The target, a Clp ATPase C-terminal domain-containing protein from Parcubacteria group bacterium CG23_combo_of_CG06-09_8_20_14_all_35_6, presents an exposed β-strand edge beside a helix that mixes hydrophobic and charged side chains. A binder must satisfy the strand's backbone hydrogen bonds while covering nonpolar surface and accommodating the surrounding charges. All structures and outcomes here are computed, and none comes from an experiment.

Target sequence: MNRIDEIIIFNYLGKSEIKKIVNLELEKVVLRLKAKRINIRFTDKVKDFLAEKGFDPNLGARPLKRVIQQLILDPLALKIVTGEIKTSLPVLIDEDSGKIIFSLSEMKASKLREKVSTSSQ

Starting 88-residue minibinder: SPHHRRRRILIFLADEDGGPLSPRDAAEVSRRILRQLESEELRRPINYFKRVDPDDDIVLIVQLLPSGRLRVTVSLEGGDETITIELN

The two are predicted to dock like this:
């Protein structure tokens, strides 16, 4: 260990730390669905929303995995089964006014521009 | 100034779901993680992030799992990249 490091210990997660855990759990979901040929991505608004919903000091620690299942995975699965969402295109998962929104590939044009930018690096 | 500033290792304790630990568990997990700071298992990701940004603080999110093991997520305070390991 570097001897000049200062060590500070907190018995709580702040908003920044909670969001990092949310990112990790969402990355697992992305990989699991990609193995099933379902391509999803999450906006930063969804990550902030899940950080708020998954942690409630009045009810104790709420399982973040359960919140993701109930608010994201279960509704997504239903929309795929009913044909409301077609998995031939990437699915964008967003949040608006406290509701999770699923859309197809409106980010495709924006994502194509980012890929072209990266190519021209 | 970065010349006079000591790097901090910020350790955040939580249960598996991100909630606070009991005072007893917090004390025990604190002792365990402090002993592990010298271990190769933690030194490796910590040193990786020190190389990525020499001026940023290191964050350890330490979760006590139901098994009794520790899940440790290492990152820079200002960064999004993480490395996760499990310790006894």
């Amino acid at each position: 260990m570097n001897r000049i490091d200062e060590i500070i210990i907190f018995n709580y997660l702040g908003k920044s730390e909670i969001k990092k855990i949310v990112n990790l759990e969402l990355e697992k979901v992305v990989l699991r669905l990609k193995a099933k040929r379902i391509n999803i991505r999450f906006t930063d608004k969804v990550k902030d929303f899940l950080a708020e919903k998954g942690f409630d000091p009045n009810l104790g620690a709420r399982p973040l995995k359960r919140v993701i299942q109930q608010l994201i995975l279960d509704p997504l699965a239903l929309k795929i089964v009913t044909g409301e969402i077609k998995t031939s295109l990437p699915v964008l998962i967003d949040e608006d006014s406290g509701k999770i929104i699923f859309s197809l590939s409106e980010m495709k044009a924006s994502k194509l521009r980012e890929k072209v930018s990266t190519s021209s690096q | 100034s970065p010349h006079h500033r000591r790097r901090r290792i910020l350790i955040f304790l939580a249960d598996e779901d991100g909630g606070p630990l009991s005072p007893r568990d917090a004390a025990e997990v604190s002792r365990r993680i402090l002993r592990q700071l010298e271990s190769e298992e933690l030194r490796r990701p910590i040193n990786y992030f020190k190389r990525v940004d020499p001026d940023d603080d290191i964050v350890l999110i330490v979760q006590l799992l139901p098994s009794g093991r520790l899940r440790v997520t290492v990152s820079l305070e200002g960064g999004d990249e993480t490395i996760t390991i499990e310790l006894n």

The binder's first strand pairs with target E6, I8 and F10, its first helix covers target I7 and I9, and its other strands meet the target helix around K20. Substitutions always refer to the binder. Each mutant is compared with the parent sequence, the best design up to that point.

## Mutant 1

E41R with K50Y gives a poorer predicted binder. Both lie in the second helix, where position 41 makes no lasting target contact. K50 forms a salt bridge with target D5, whereas tyrosine hydrogen-bonds to it and rests against target R3. Losing the charge pair may contribute to the decline.

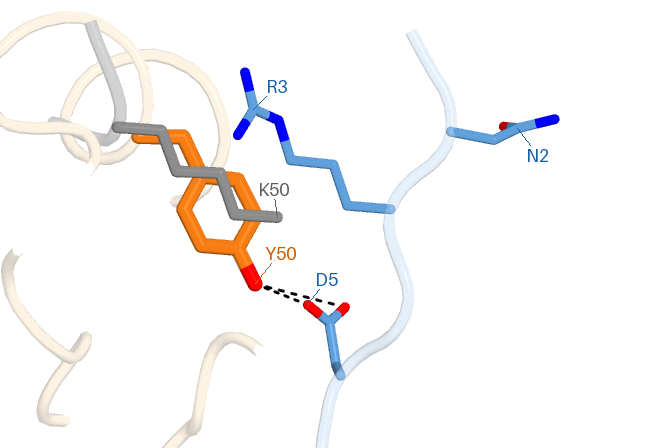
K50Y near target N2, R3 and D5, with the old side chain gray, the new one orange and target residues blue. In every panel, a dashed line is a polar contact in that particular model; only those that persist from model to model count as bonds in the text.

## Mutant 2

Combining R8A and A14R is expected to make a much weaker binder. In the first strand, R8 lies against target E6 and A14 against target L13, and both replacements only graze those partners. Arginine plausibly suits the leucine poorly, but the effects are not separated.

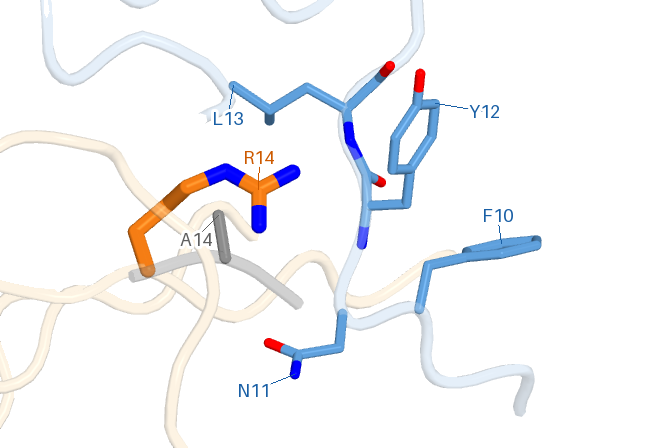
A14R beside target F10, N11, Y12 and L13.

## Mutant 3

The L13Y, A14R, D17K, L76Y mutant severely underperforms in silico. In the parent sequence, L13 and A14 hold the first strand against target I9, F10 and L13, loop residue D17 touches target P63, and the third-strand backbone at L76 bonds to target K20. The mutant cannot be placed reliably, so its contacts offer no explanation.

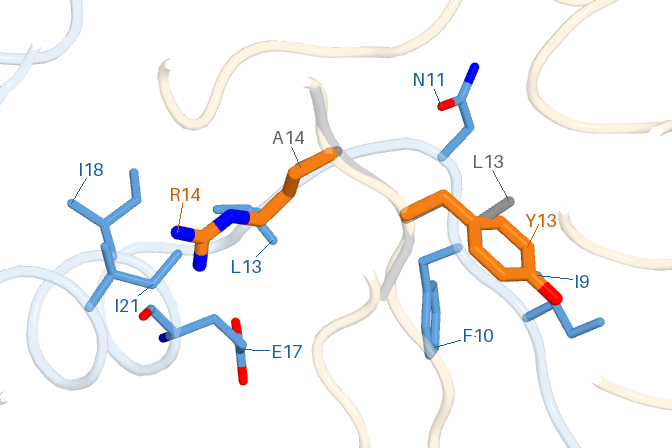
L13Y and A14R, overlaid on the parent's pose, near target I9, F10, L13 and E17.

## Mutant 4

A26Q and E77S leave predicted binding about the same. Glutamine in the first helix adds a hydrogen bond to target N11, but binder L21 loses its backbone bond to that residue, possibly an even trade. Loop position 77 stays at the fringe of the interface.

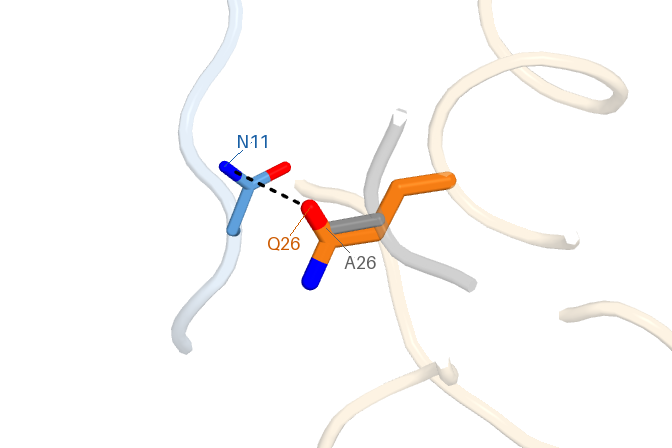
A26Q beside target N11.

## Mutant 5

With I9K and E77K, the design outperforms in silico and becomes the parent sequence. K9 preserves the backbone pairing with target E6 and I8 and replaces packing against target D5 with a salt bridge. Loop residue K77 only brushes target S16 and K20. Either substitution could be responsible.

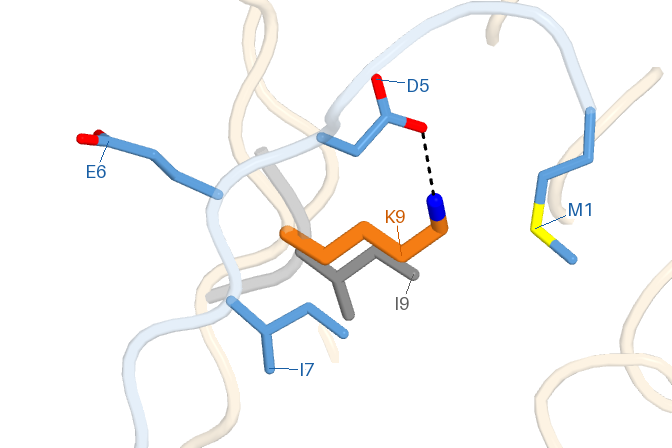
I9K near target M1, D5, E6 and I7.

## Mutant 6

S30N makes no appreciable difference in silico. Asparagine reaches from the first helix to target I9, which serine scarcely meets. A polar amide probably gains little from touching this hydrocarbon side chain.

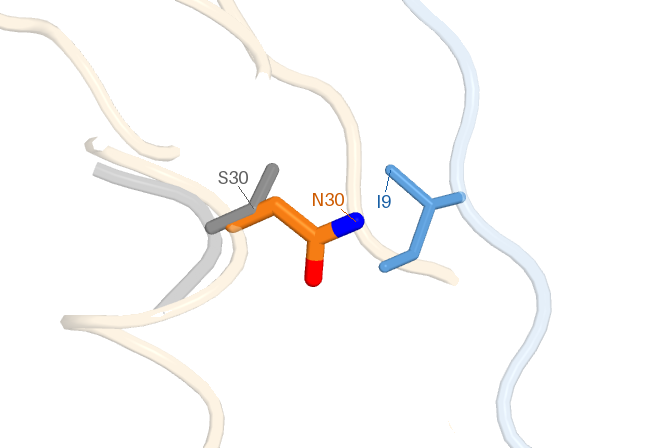
S30N beside target I9.

## Mutant 7

The F12G, L13W mutant is a far poorer predicted binder. Glycine gives up nearly all of F12's packing on target F10, L13 and E17. Tryptophan still meets target I9 but loses the backbone bond to F10, while binder I11 and L34 lose contact with target I9. A cavity beside an oversized residue may disturb the strand pairing.

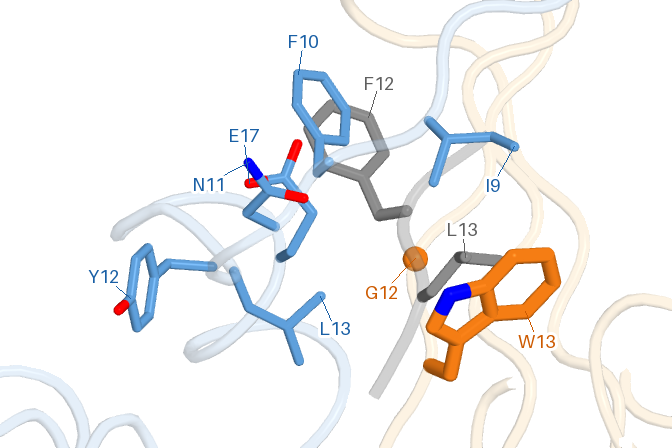
F12G and L13W near target I9, F10, L13 and E17.

## Mutant 8

G18Y is expected to be a stronger binder and is carried forward. The loop glycine makes only glancing contacts, whereas tyrosine lies against target L13, I21 and A61. Covering this nonpolar patch apparently outweighs the packing lost at binder A14, I61 and T73.

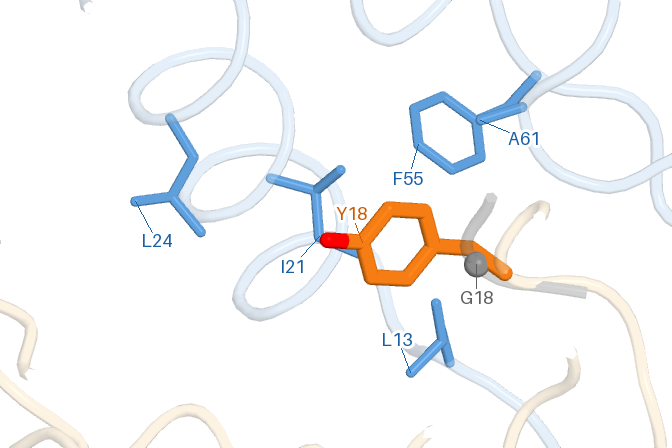
G18Y among target L13, I21, L24, F55 and A61.

## Mutant 9

The reversion K9I performs about like the parent sequence in silico. K9 no longer forms a salt bridge with target D5 in this background, and both residues maintain the backbone pairing, which may explain the tolerance. Elsewhere, binder D17 switches from target R62 to K65, binder D15 pairs with R62, and binder Y18 hydrogen-bonds to target E25.

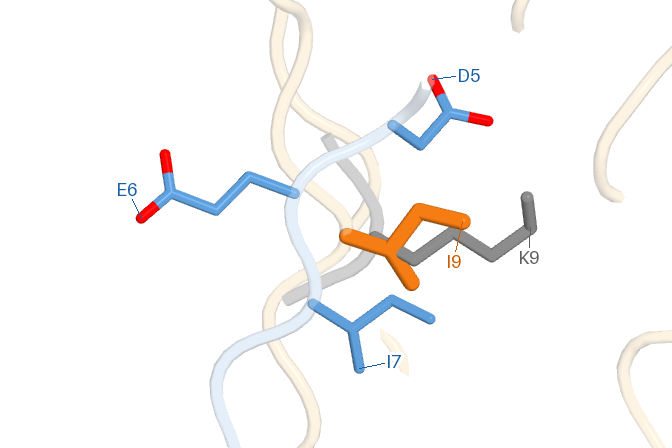
K9I near target D5, E6 and I7.

## Mutant 10

Together, K9I, A14V, K50R and T82S yield a better predicted binder, which becomes the parent sequence. V14 restores packing against target L13, and R50 forms a salt bridge with target D5, which K50 had ceased to engage. Loop position 82 remains marginal to target L24.

K9I and the rearrangement around binder residues 15–18 also occur in mutant 9 without benefit. The contacts at 14 and 50 are therefore the likelier contributors, though neither is isolated.

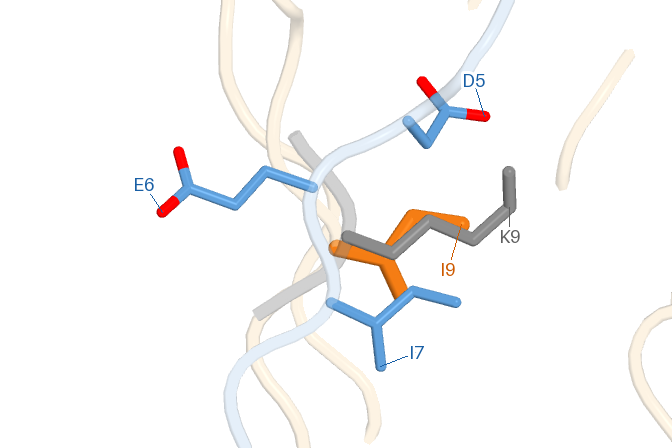
K9I in mutant 10, beside target D5, E6 and I7.

## Mutant 11

Predicted binding is essentially unchanged by R8M, L10A, A26I and V59T. In the first strand, alanine relinquishes target I8 while methionine takes it up, suggesting compensation. I26 gains contact with target N11, and second-strand T59 meets target K20 as valine does.

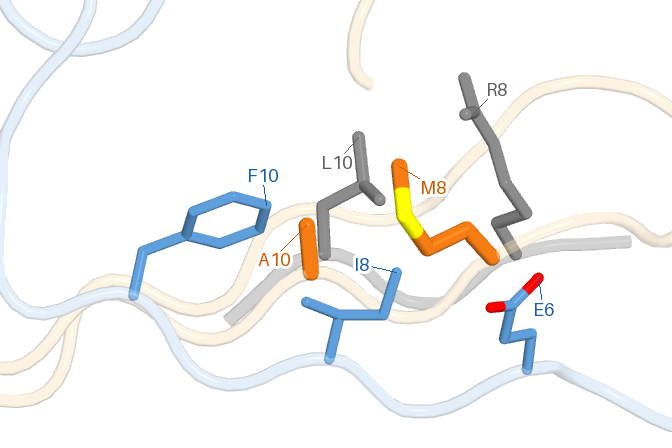
R8M and L10A beside target E6, I8 and F10.

## Mutant 12

Y18R underperforms in silico. Arginine retains contact with target I21 and A61 and turns the hydrogen bond to target E25 into a salt bridge, but it also approaches positively charged target K28. Repulsion and the loss of a flat ring may outweigh the new ion pair.

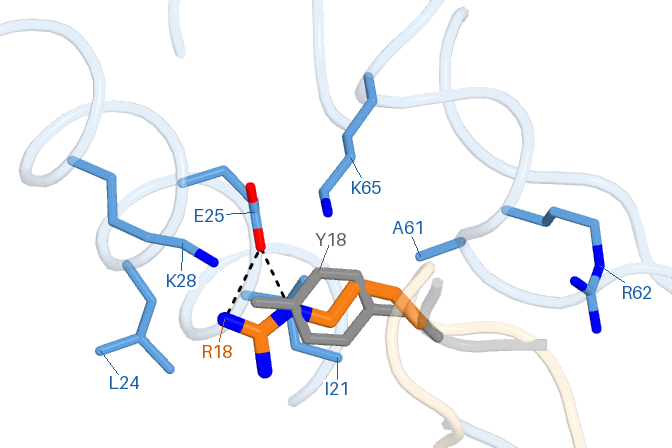
Y18R near target I21, E25, K28 and A61.

## Mutant 13

A26N is predicted to bind about as well as the parent sequence. Neither side chain does more than skim target N11, consistent with a peripheral position on the first helix.

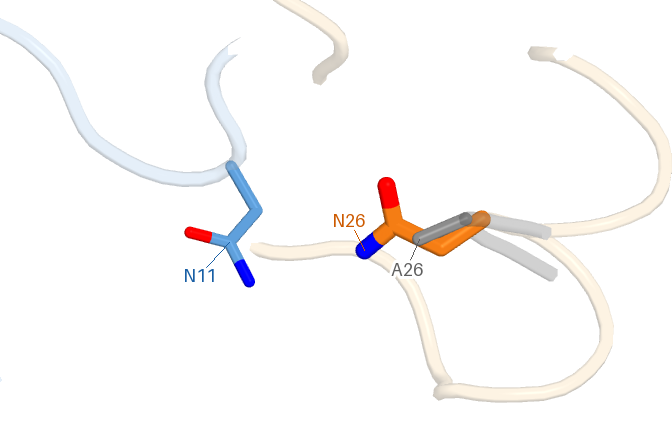
A26N beside target N11.

## Mutant 14

A much weaker binder is expected from F12V, R50N, R71E and K77W. Valine hardly reaches the target F10, L13 and E17 surface that phenylalanine covers. N50 and W77 forfeit salt bridges to target D5 and E17, respectively, although tryptophan lies against target S16 and E17. Third-strand E71 turns repulsion from target K28 into attraction, evidently without rescuing the combination.

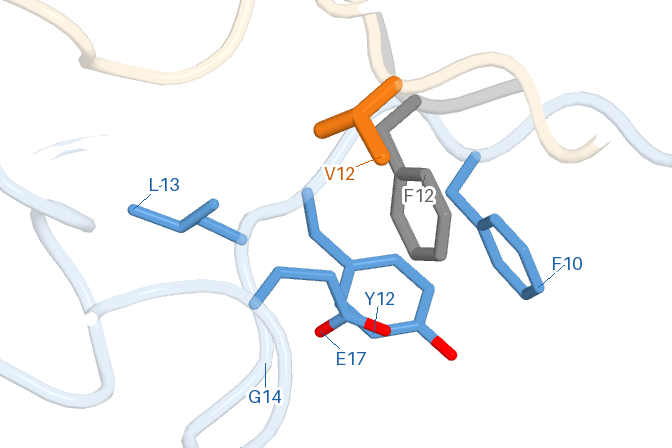
F12V near target F10, Y12, L13 and E17.

## Mutant 15

Y18G is a poorer predicted binder. Glycine keeps the backbone bond to target A61 but loses the packing on target I21, E25 and A61 and the hydrogen bond to E25. This reinforces the inference that the tyrosine side chain itself matters.

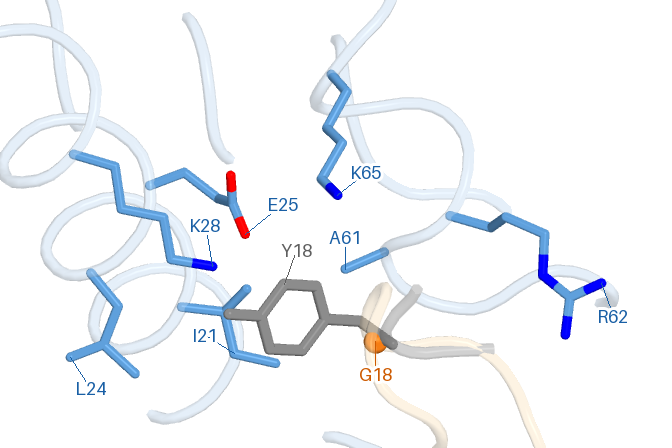
Y18G near target I21, E25 and A61.

## Mutant 16

V14Y, E16N, D17Y and L37V together underperform by a wide margin in silico. Y14 contacts target L13 and I21, while binder F12 loses target L13, suggesting crowding. In the loop, Y17 exchanges a salt bridge with target K65 for packing on R62, and position 16 loses a faint contact with K65. First-helix V37 still meets target I7, but binder K77 loses its salt bridge to target E17. No single cause can be assigned.

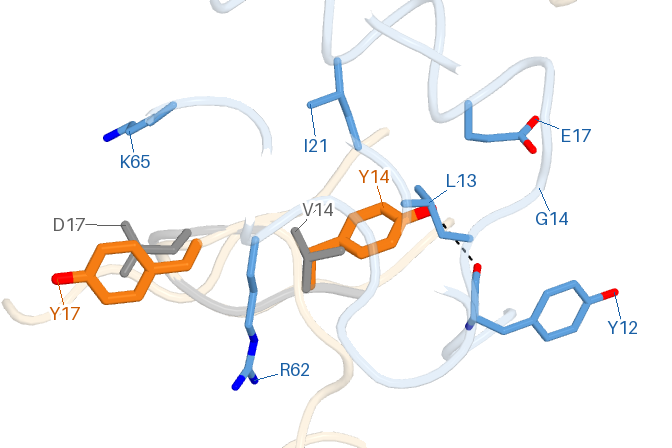
V14Y and D17Y near target L13, I21, R62 and K65.

## Final design

Mutant 10 is the best design overall. It differs from the start by A14V, G18Y, K50R, E77K and T82S and is a far better predicted binder, with a confidently modelled interface.

Final sequence: SPHHRRRRILIFLVDEDYGPLSPRDAAEVSRRILRQLESEELRRPINYFRRVDPDDDIVLIVQLLPSGRLRVTVSLKGGDESITIELN

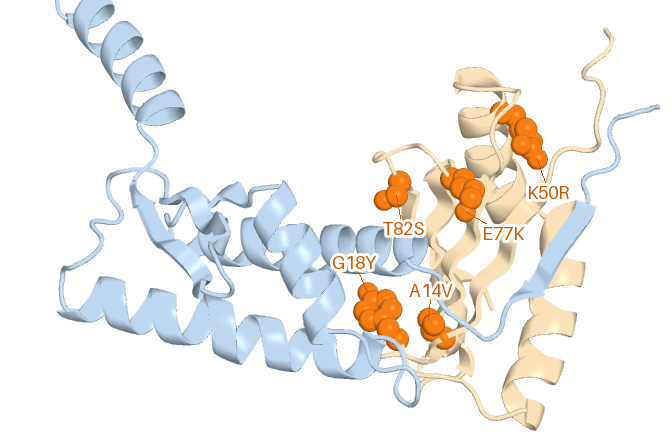
The final complex, with the target pale blue, the binder pale orange and side chains that differ from the start as orange spheres.

## What the target wants

The predictions favor a binder strand whose residues 7–13 pair with target E6, I8 and F10, with binder I11, L13, L34 and L37 covering target I7 and I9. The clearest side-chain preference is tyrosine at binder 18, over target I21 and A61, where glycine and arginine both fare worse.

Evidence from combined substitutions also favors a large aromatic at binder 12, leucine at 13 and a small hydrophobic residue at 14. Around this core, the best model pairs binder R50 and K77 with target D5 and E17, and binder D15 and D17 with target R62 and K65. Binder positions 9, 26 and 30 tolerate the alternatives tried.

The predictions argue against shrinking position 12, placing bulky residues at 13 or 14, and removing the peripheral salt bridges, although these changes were only tried alongside others.